An exposed phenylalanine, flanked by charged helical surfaces, marked the binding site on the ribonuclease VapC from Caulobacter. The binder was a helical miniprotein of 82 residues. All structures and binding effects described here were computed, not measured, and may be mistaken.

Target sequence: MSLSFDTCVLIDILRGRRPEFREQLRLLLVDETPLHLCTFAFHELMYGVEISARPNFQRERALEVCGFFKMADWTIDDAWATARLRTELRGRGQPIGAIDALVAGQALARGWTLVTSNVREFARVEGLDIQDWSRP

Starting binder sequence: MSEAVRALFEEAEYLLERGNPKKFASKALARALENFEKFVRDVEEGRLGGVSPEDVRILHESHYNTLELAVEVLAAKLRRQQ

Folding the sequences together gives this model.
């Protein structure tokens, strides 16, 4: 089982709001579960760092946590899967955020399970395996 | 598990002093050591503007916690080879 992480989970780890997320990450790493981070999720995280009140402080912590992840470059296969899921959601009148669609499309293309604390957004994506961290 | 992890952590610190983290079997540990080395250098060279002395202490502790986790991951990998 390979995992891809949504930006919101990483933000919660960095802010210390969900201390159980750090322990959950530790257990996954000890179990050698492959952890991936879509480059668009990385972009969202680093943009938030750069506009923060203390960007040098936050960047240090963000890069430290990201060191446990395999960066997942976005490819042509990811693009095809994203186009298909966006077409399906458009047909159902259930829009999803643009970056969320890119992250979900990559997870679909790669057969990865998406870890998120924003399950409502991603639950609309057919065929996407989700690991829900919104609850203890 | 914490005692085994602590022993591997001490080995990682010893290897860090030798300055070649790319030779480590664990990518997580190699990354953590590279990040720590860069952090120390950035502090020494004054490249962390807007970071107070208390922030440096917090970041230093955070780096040690990350190294401990990376050693724990390595230890788990080594046990699995048995």
């Amino acid at each position: 089982m390979s995992l891809s992480f949504d930006t919101c989970v990483l933000i919660d780890i960095l802010r210390g709001r969900r201390p159980e997320f750090r322990e959950q990450l530790r257990l996954l790493l000890v179990d050698e579960t492959p952890l991936h981070l879509c480059t668009f999720a990385f972009h969202e995280l680093m943009y938030g760092v750069e506009i923060s009140a203390r960007p040098n402080f936050q960047r240090e912590r963000a890069l430290e946590v990201c060191g446990f992840f395999k960066m997942a470059d976005w490819t042509i296969d990811d693009a095809w899967a994203t186009a298909r899921l966006r077409t399906e959601l458009r047909g159902r009148g259930q829009p999803i955020g643009a970056i969320d669609a890119l992250v979900a499309g990559q997870a679909l293309a790669r057969g990865w399970t998406l870890v998120t604390s924003n399950v409502r957004e991603f639950a609309r994506v057919e065929g996407l395996d989700i690991q829900d961290w919104s609850r203890p | 598990m914490s005692e085994a992890v602590r022993a591997l952590f001490e080995e990682a610190e010893y290897l860090l002093e030798r300055g070649n983290p790319k030779k480590f079997a664990s990518k997580a540990l190699a990354r953590a050591l590279e990040n720590f080395e860069k952090f120390v250098r950035d502090v020494e060279e004054g490249r962390l503007g807007g970071v107070s002395p208390e922030d440096v202490r917090i970041l230093h502790e955070s780096h040690y916690n990350t190294l401990e986790l990376a050693v724990e991951v390595l230890a788990a990998k080594l046990r699995r080879q048995q």

The binder's third helix ran along the site from target F57 past F68 to E32, with the second helix alongside. Each candidate was made from, and compared with, the best design up to that point, called the template. All replacements were in the binder.

## Candidate 1: S62T

S62, in the third helix, hydrogen-bonded to target E64. S62T was predicted to render the binder less potent at binding the target. No reliable complex was obtained, so it was unclear why adding a methyl group was unfavorable in the starting design.

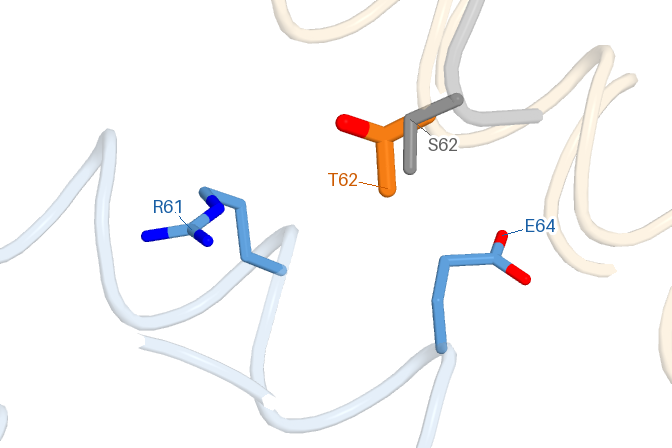
S62T near target R61 and E64, with the old side chain gray, the new one orange and target residues blue. Each close-up shows one of several predicted models, with close polar atoms joined by dashes; some don't hold up in repeat predictions, and the text doesn't count them.

## Candidate 2: R80K

R80, at the end of the third helix, formed a salt bridge with target E32 and a hydrogen bond to the backbone of target V30. The R80K variant was compared with the template, and its predicted binding was judged worse. Its placement was uncertain. Lysine keeps the charge but may have been less able than arginine's branched tip to engage both partners.

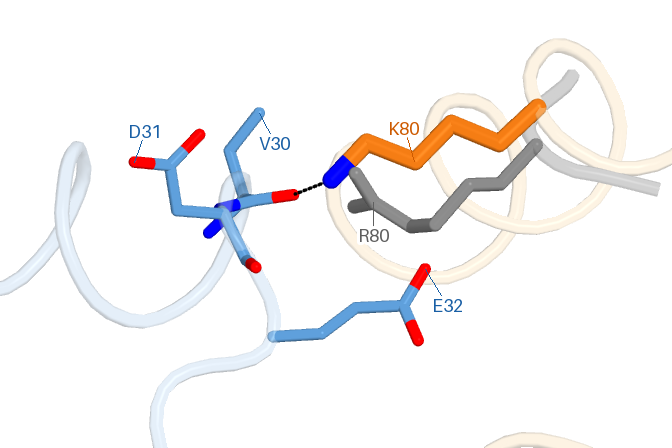
R80K near target V30, D31 and E32.

## Candidate 3: T66S

T66, midway along the third helix, hydrogen-bonded to target E64 and rested against target F68. The model suggested that T66S left affinity higher than before. Serine kept both interactions, packed against E64 and added a hydrogen bond to target R22. Removing the methyl group probably let the hydroxyl settle between its polar partners. T66S entered the template.

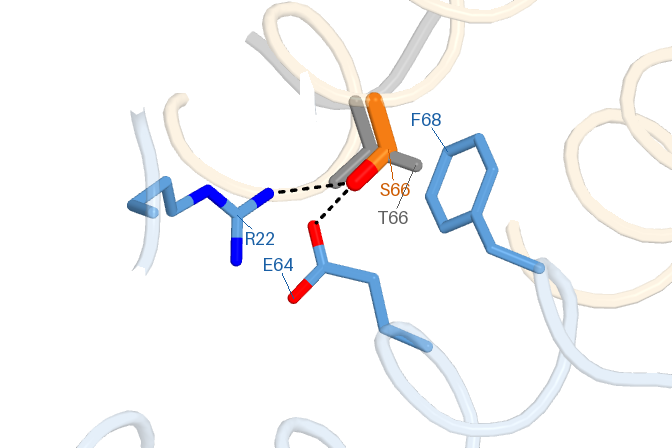
T66S among target R22, E64 and F68.

## Candidate 4: E13K

E13, in the first helix, had no persistent contact with the target. The E13K variant gained predicted affinity and became the template. K13 also stayed clear of the target, although binder H63 now packed against target E60 and binder K77 formed a salt bridge with target E32. The effect was presumably indirect, perhaps through overall charge or the binder's fold.

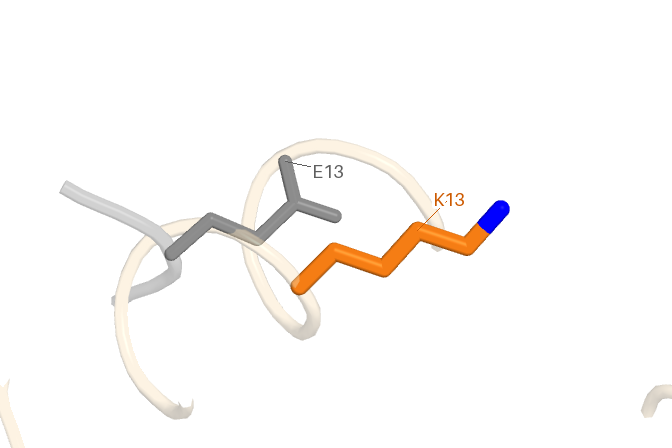
E13K, with the earlier binder superimposed on the new pose and no target residue near enough to draw.

## Candidate 5: S62H

S62 now only grazed target R61 and E64. S62H rendered the binder less potent in the prediction. Histidine packed against both residues and hydrogen-bonded to the R61 backbone. Elsewhere, binder N35 gained a hydrogen bond to E64, while binder G49 lost its backbone bond to target N56. The ring may have been too bulky to fit without shifting the binder.

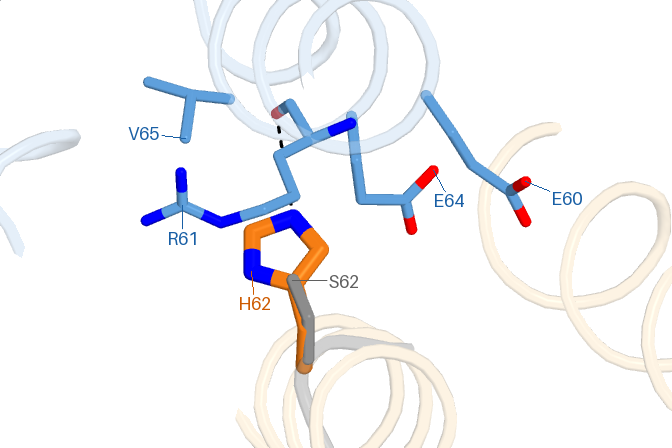
S62H beside target E60, R61, E64 and V65.

## Candidate 6: R80G

R80 still bridged target E32 and the V30 backbone. Against the template, the computed binding of R80G was judged far worse. Glycine made no lasting contact, and binder E72 lost its salt bridge with target R26, though binder N65 gained a backbone hydrogen bond to target R22. Removing the side chain probably released this end of the helix, and glycine also tends to destabilize helices.

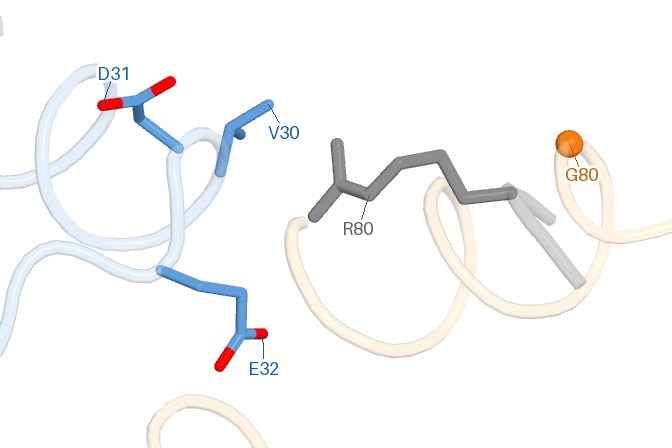
R80G near target V30, D31 and E32.

## Candidate 7: E72R

E72, in the third helix, lay against target R26 and V30 and formed a salt bridge with R26. The model suggested that E72R left affinity much lower than before. Arginine retained only the packing against R26, and new contacts from binder A76 to V30 and R80 to target D31 did not compensate. Exchanging an attractive charge pair for a repulsive one was the likely cause.

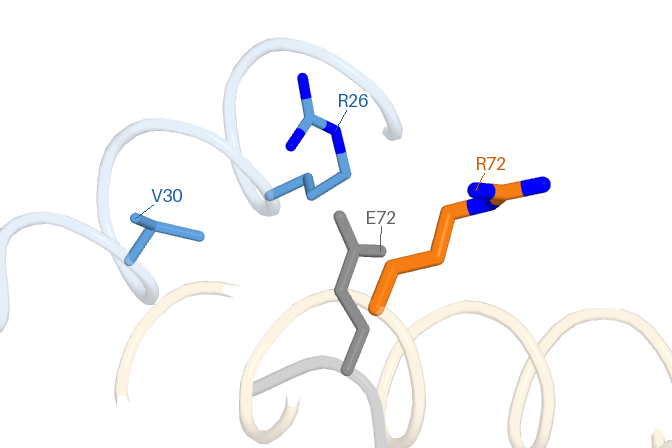
E72R beside target R26 and V30.

## Candidate 8: F24R

F24, in the second helix, packed against target F68, F69 and K70. The F24R variant lost a great deal of predicted affinity. The model could not place it with confidence. Arginine probably made a poor substitute for a ring lying on an aromatic patch, and it may also have been repelled by K70.

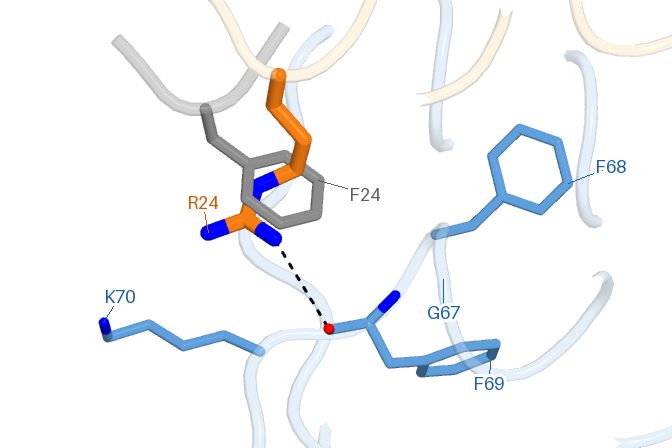
F24R near target G67, F68, F69 and K70.

## Candidate 9: F39Y

F39, in the second helix, made only marginal contact with target E60. F39Y was expected to render the binder less potent. Tyrosine was just as marginal, its hydroxyl finding no partner on the target, and the G49 bond to target N56 disappeared. These contacts offered no clear explanation.

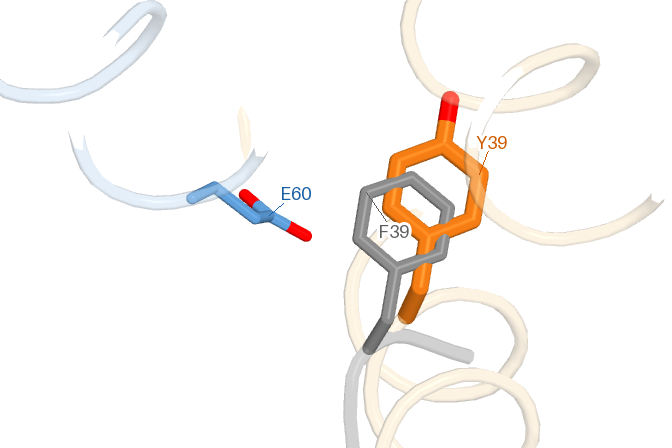
F39Y near target E60.

## Candidate 10: E72L

Leucine replaced E72, the salt-bridge partner of target R26 and a neighbor of target V30. The modelled binding of E72L was judged far worse than the template's. Leucine touched only R26, and the surrounding contacts shifted as they had with E72R. Because a neutral residue also fared badly, loss of the carboxylate probably mattered even without repulsion.

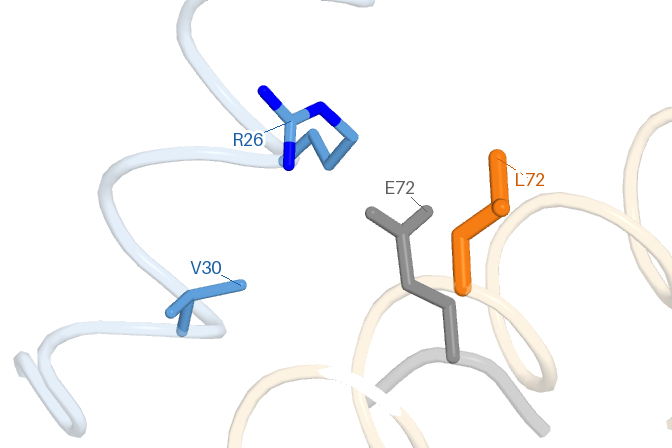
E72L beside target R26 and V30.

## Candidate 11: L69W/E72Q

L69, in the third helix, nestled among target R26, L29 and F68, while E72 paired with R26. The model suggested that L69W/E72Q left affinity far lower than before. No dependable pose emerged. Tryptophan may have overfilled the space and glutamine lacked the negative charge, but their effects could not be separated.

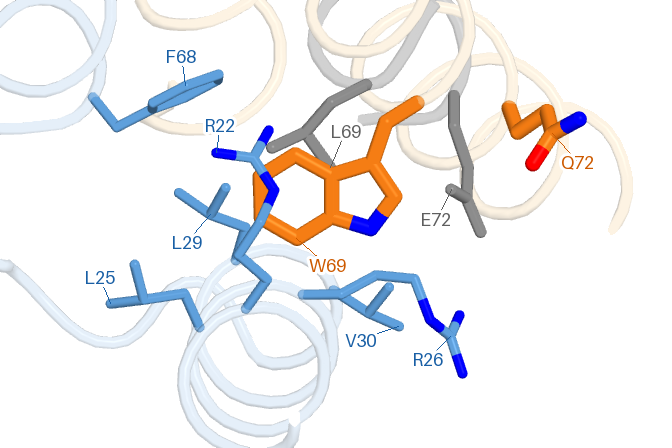
L69W/E72Q among target R22, L25, R26, L29, V30 and F68.

## Candidate 12: L48R

L48, in the loop before the third helix, scarcely reached target E60. The L48R variant gained predicted affinity and was adopted as the template. Arginine formed a salt bridge with E60, probably because it offered both reach and a complementary charge. The G49 bond to target N56 was lost here too, so that bond appeared dispensable.

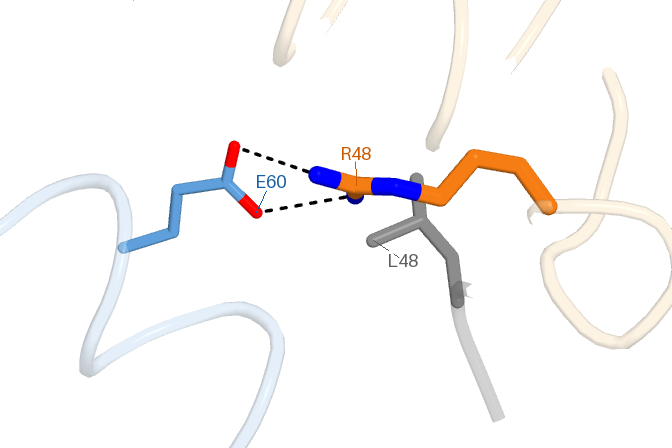
L48R beside target E60.

## Candidate 13: E72K/K77E

E72 and K77, both in the third helix, formed salt bridges with target R26 and E32, respectively. E72K/K77E was predicted to render the binder less potent. K72 now sat near R26 and E77 near E32, so both attractions had become like-charge pairs. Repulsion was the likely cost, though each replacement's share was unknown.

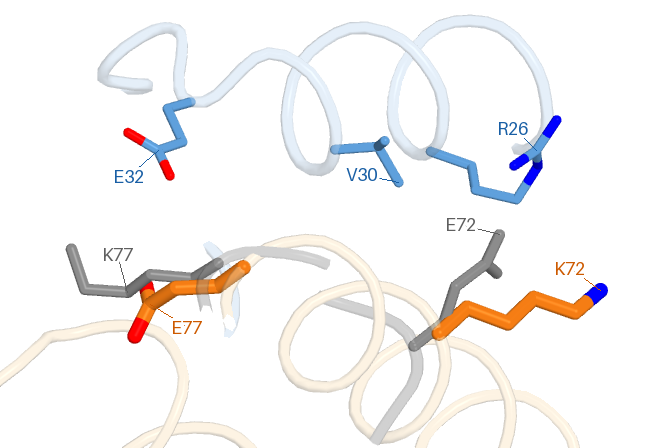
E72K/K77E near target R26, V30 and E32.

## Candidate 14: S62T/K77I

S62 lightly touched target R61 and E64, and K77 lay against target E32 in a salt bridge. The computed binding of S62T/K77I was judged better, and both replacements entered the template. T62 packed against R61 and E64, and I77 against target V30 and E32. Binder E68 gained a salt bridge with target R22 and A76 met V30, while contacts including the E72 bridge to R26 were lost. Closer nonpolar packing may have outweighed these losses. S62T had been unfavorable alone on an earlier template, but neither replacement was isolated on this one.

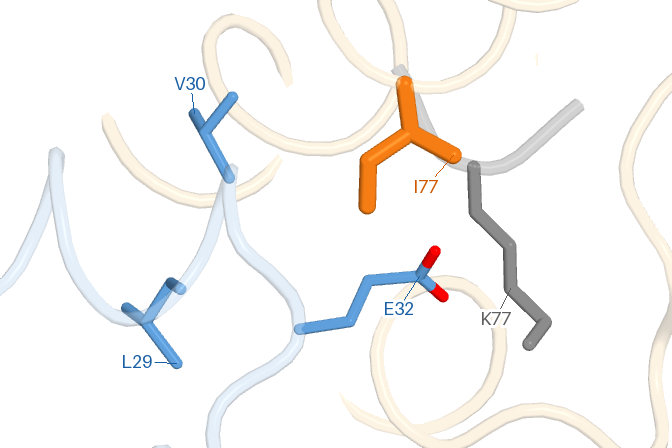
The K77I replacement near target L29, V30 and E32.

## Candidate 15: R80Q

R80 now held only its hydrogen bond to the target V30 backbone. The model suggested that R80Q left affinity about where it was, and arginine was retained. Glutamine merely brushed V30. With the E32 salt bridge already absent, position 80 probably had less to lose than in earlier templates.

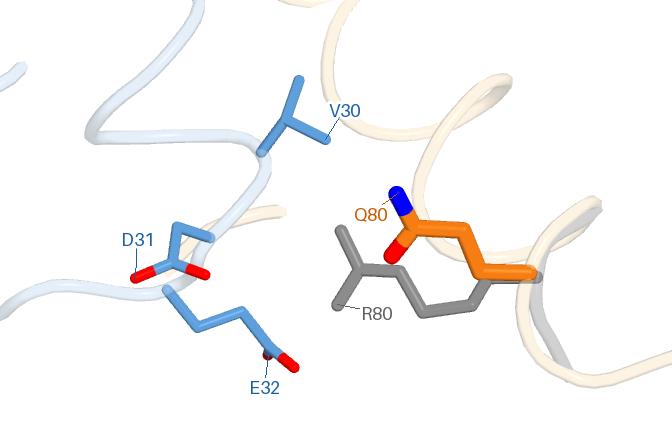
R80Q near target V30, D31 and E32.

## Candidate 16: V73I

V73, in the third helix, rested on target L29 and V30. The V73I variant roughly kept its predicted affinity, and the template was unchanged. Isoleucine additionally reached target R26 and F68, but binder S66 lost its packing against F68. The larger side chain apparently redistributed contacts without net benefit.

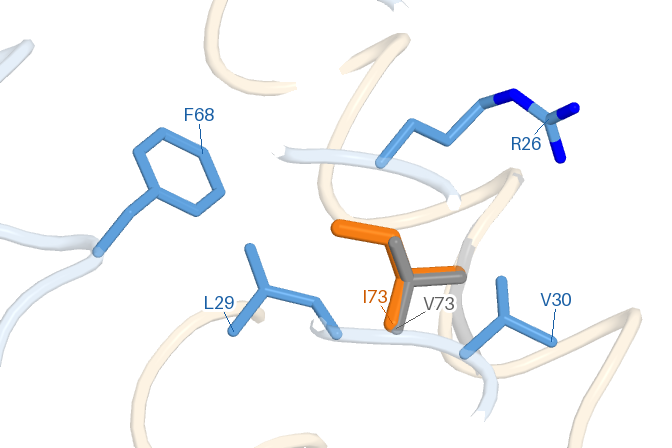
V73I among target R26, L29, V30 and F68.

## Candidate 17: T62F/H63N

T62 packed against target R61 and E64, while its neighbor H63 hydrogen-bonded to target E60 and lay against E60 and E64. In the prediction, T62F/H63N rendered the binder less potent. Phenylalanine extended to target V65, but asparagine hardly touched E64 and left E60, and binder S66 lost its bond to E64. Disruption of this polar network was a plausible cause, attributable to neither replacement alone.

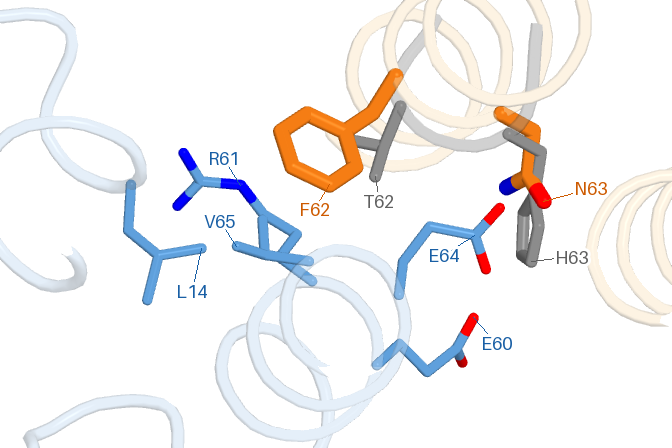
T62F/H63N near target L14, E60, R61, E64 and V65.

## Candidate 18: A28Y

A28, in the second helix, sat against target F68. The predicted binding of A28Y was judged worse than the template's. Tyrosine contacted target L29 and G67 instead. Binder S66 and A70 also lost contact with F68, and E68 lost its bridge to target R22. The large ring probably pushed the binder away from F68.

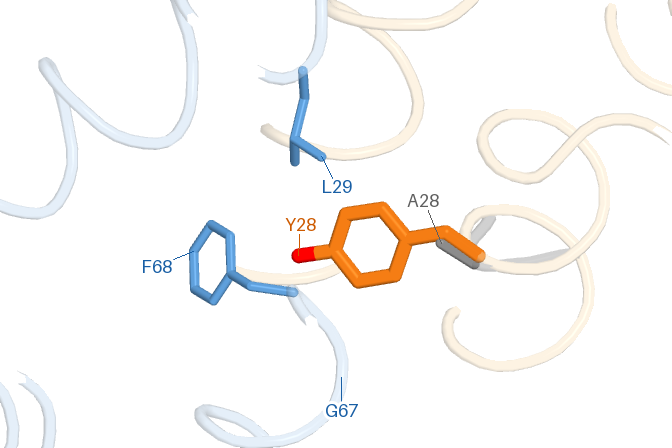
A28Y near target L29, G67 and F68.

## Candidate 19: R31I/A70I

R31, in the second helix, lay against target G67 and hydrogen-bonded to its backbone, while A70, in the third, touched target F68. The model suggested that R31I/A70I left affinity much lower than before. The binding mode was unresolved. Isoleucine could not reproduce the hydrogen bond of R31 and may have crowded F68 at position 70, and either change could have been responsible.

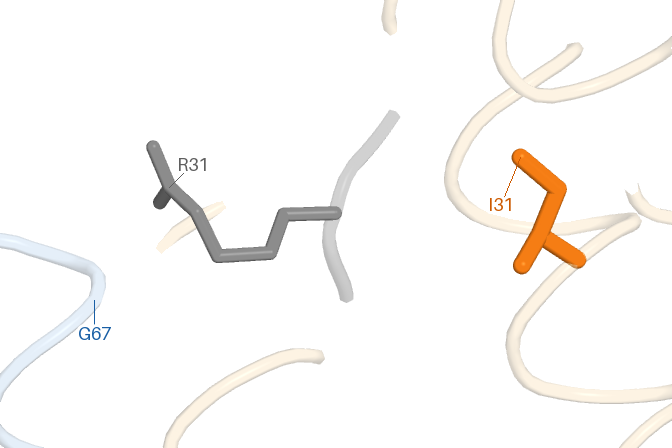
R31I near target G67, with the variant superimposed on the earlier design's pose.

## The resulting design and the target's preferences

The best design was candidate 14, carrying E13K/L48R/S62T/T66S/K77I. It was predicted to bind far better than the starting design, with a confidently modelled interface.

Final binder sequence: MSEAVRALFEEAKYLLERGNPKKFASKALARALENFEKFVRDVEEGRRGGVSPEDVRILHETHYNSLELAVEVLAAILRRQQ

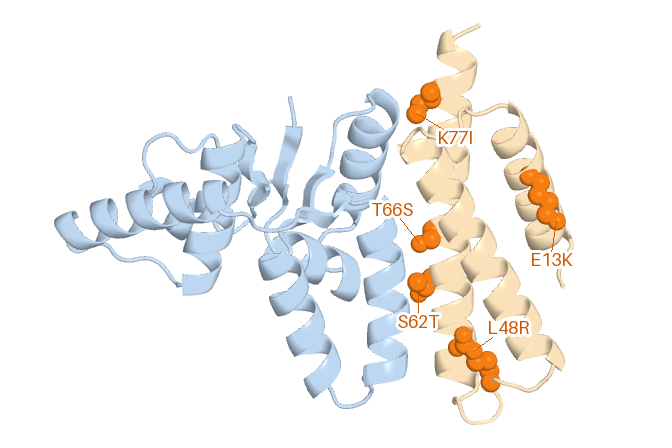
The final complex, with the target pale blue, the binder pale orange and side chains differing from the start shown as orange spheres.

The predictions favored a close fit around target F68, made by aromatic F24, aliphatic L69 and the small A28, S66 and A70, with binder R31 bonding to the adjacent G67 backbone. Nonpolar V73, A76 and I77 covered the target's L29 and V30 patch, and valine and isoleucine served equally at position 73. At the opposite end, binder I58 and L59 lay on target F57 and D55 paired with target R54, although these positions were never varied.

Around this core, the predictions favored complementary charges and hydrogen bonds: binder R48 and H63 for target E60, N35 and S66 for target E64, and acidic E68 and E72 facing target R22 and R26. Every candidate that replaced E72 fared worse. Position 62 suited a small side chain, the choice of serine or threonine depending on context. Position 80 favored arginine while it bridged E32 and later tolerated glutamine, and lysine at position 13 helped without touching the target.

The predictions disfavored like charges facing R26 or E32, rings at positions 28 and 62, arginine in place of F24, tyrosine at 39 and glycine at 80. Additional contacts alone did not ensure better predicted binding, particularly where they displaced the packing around F68.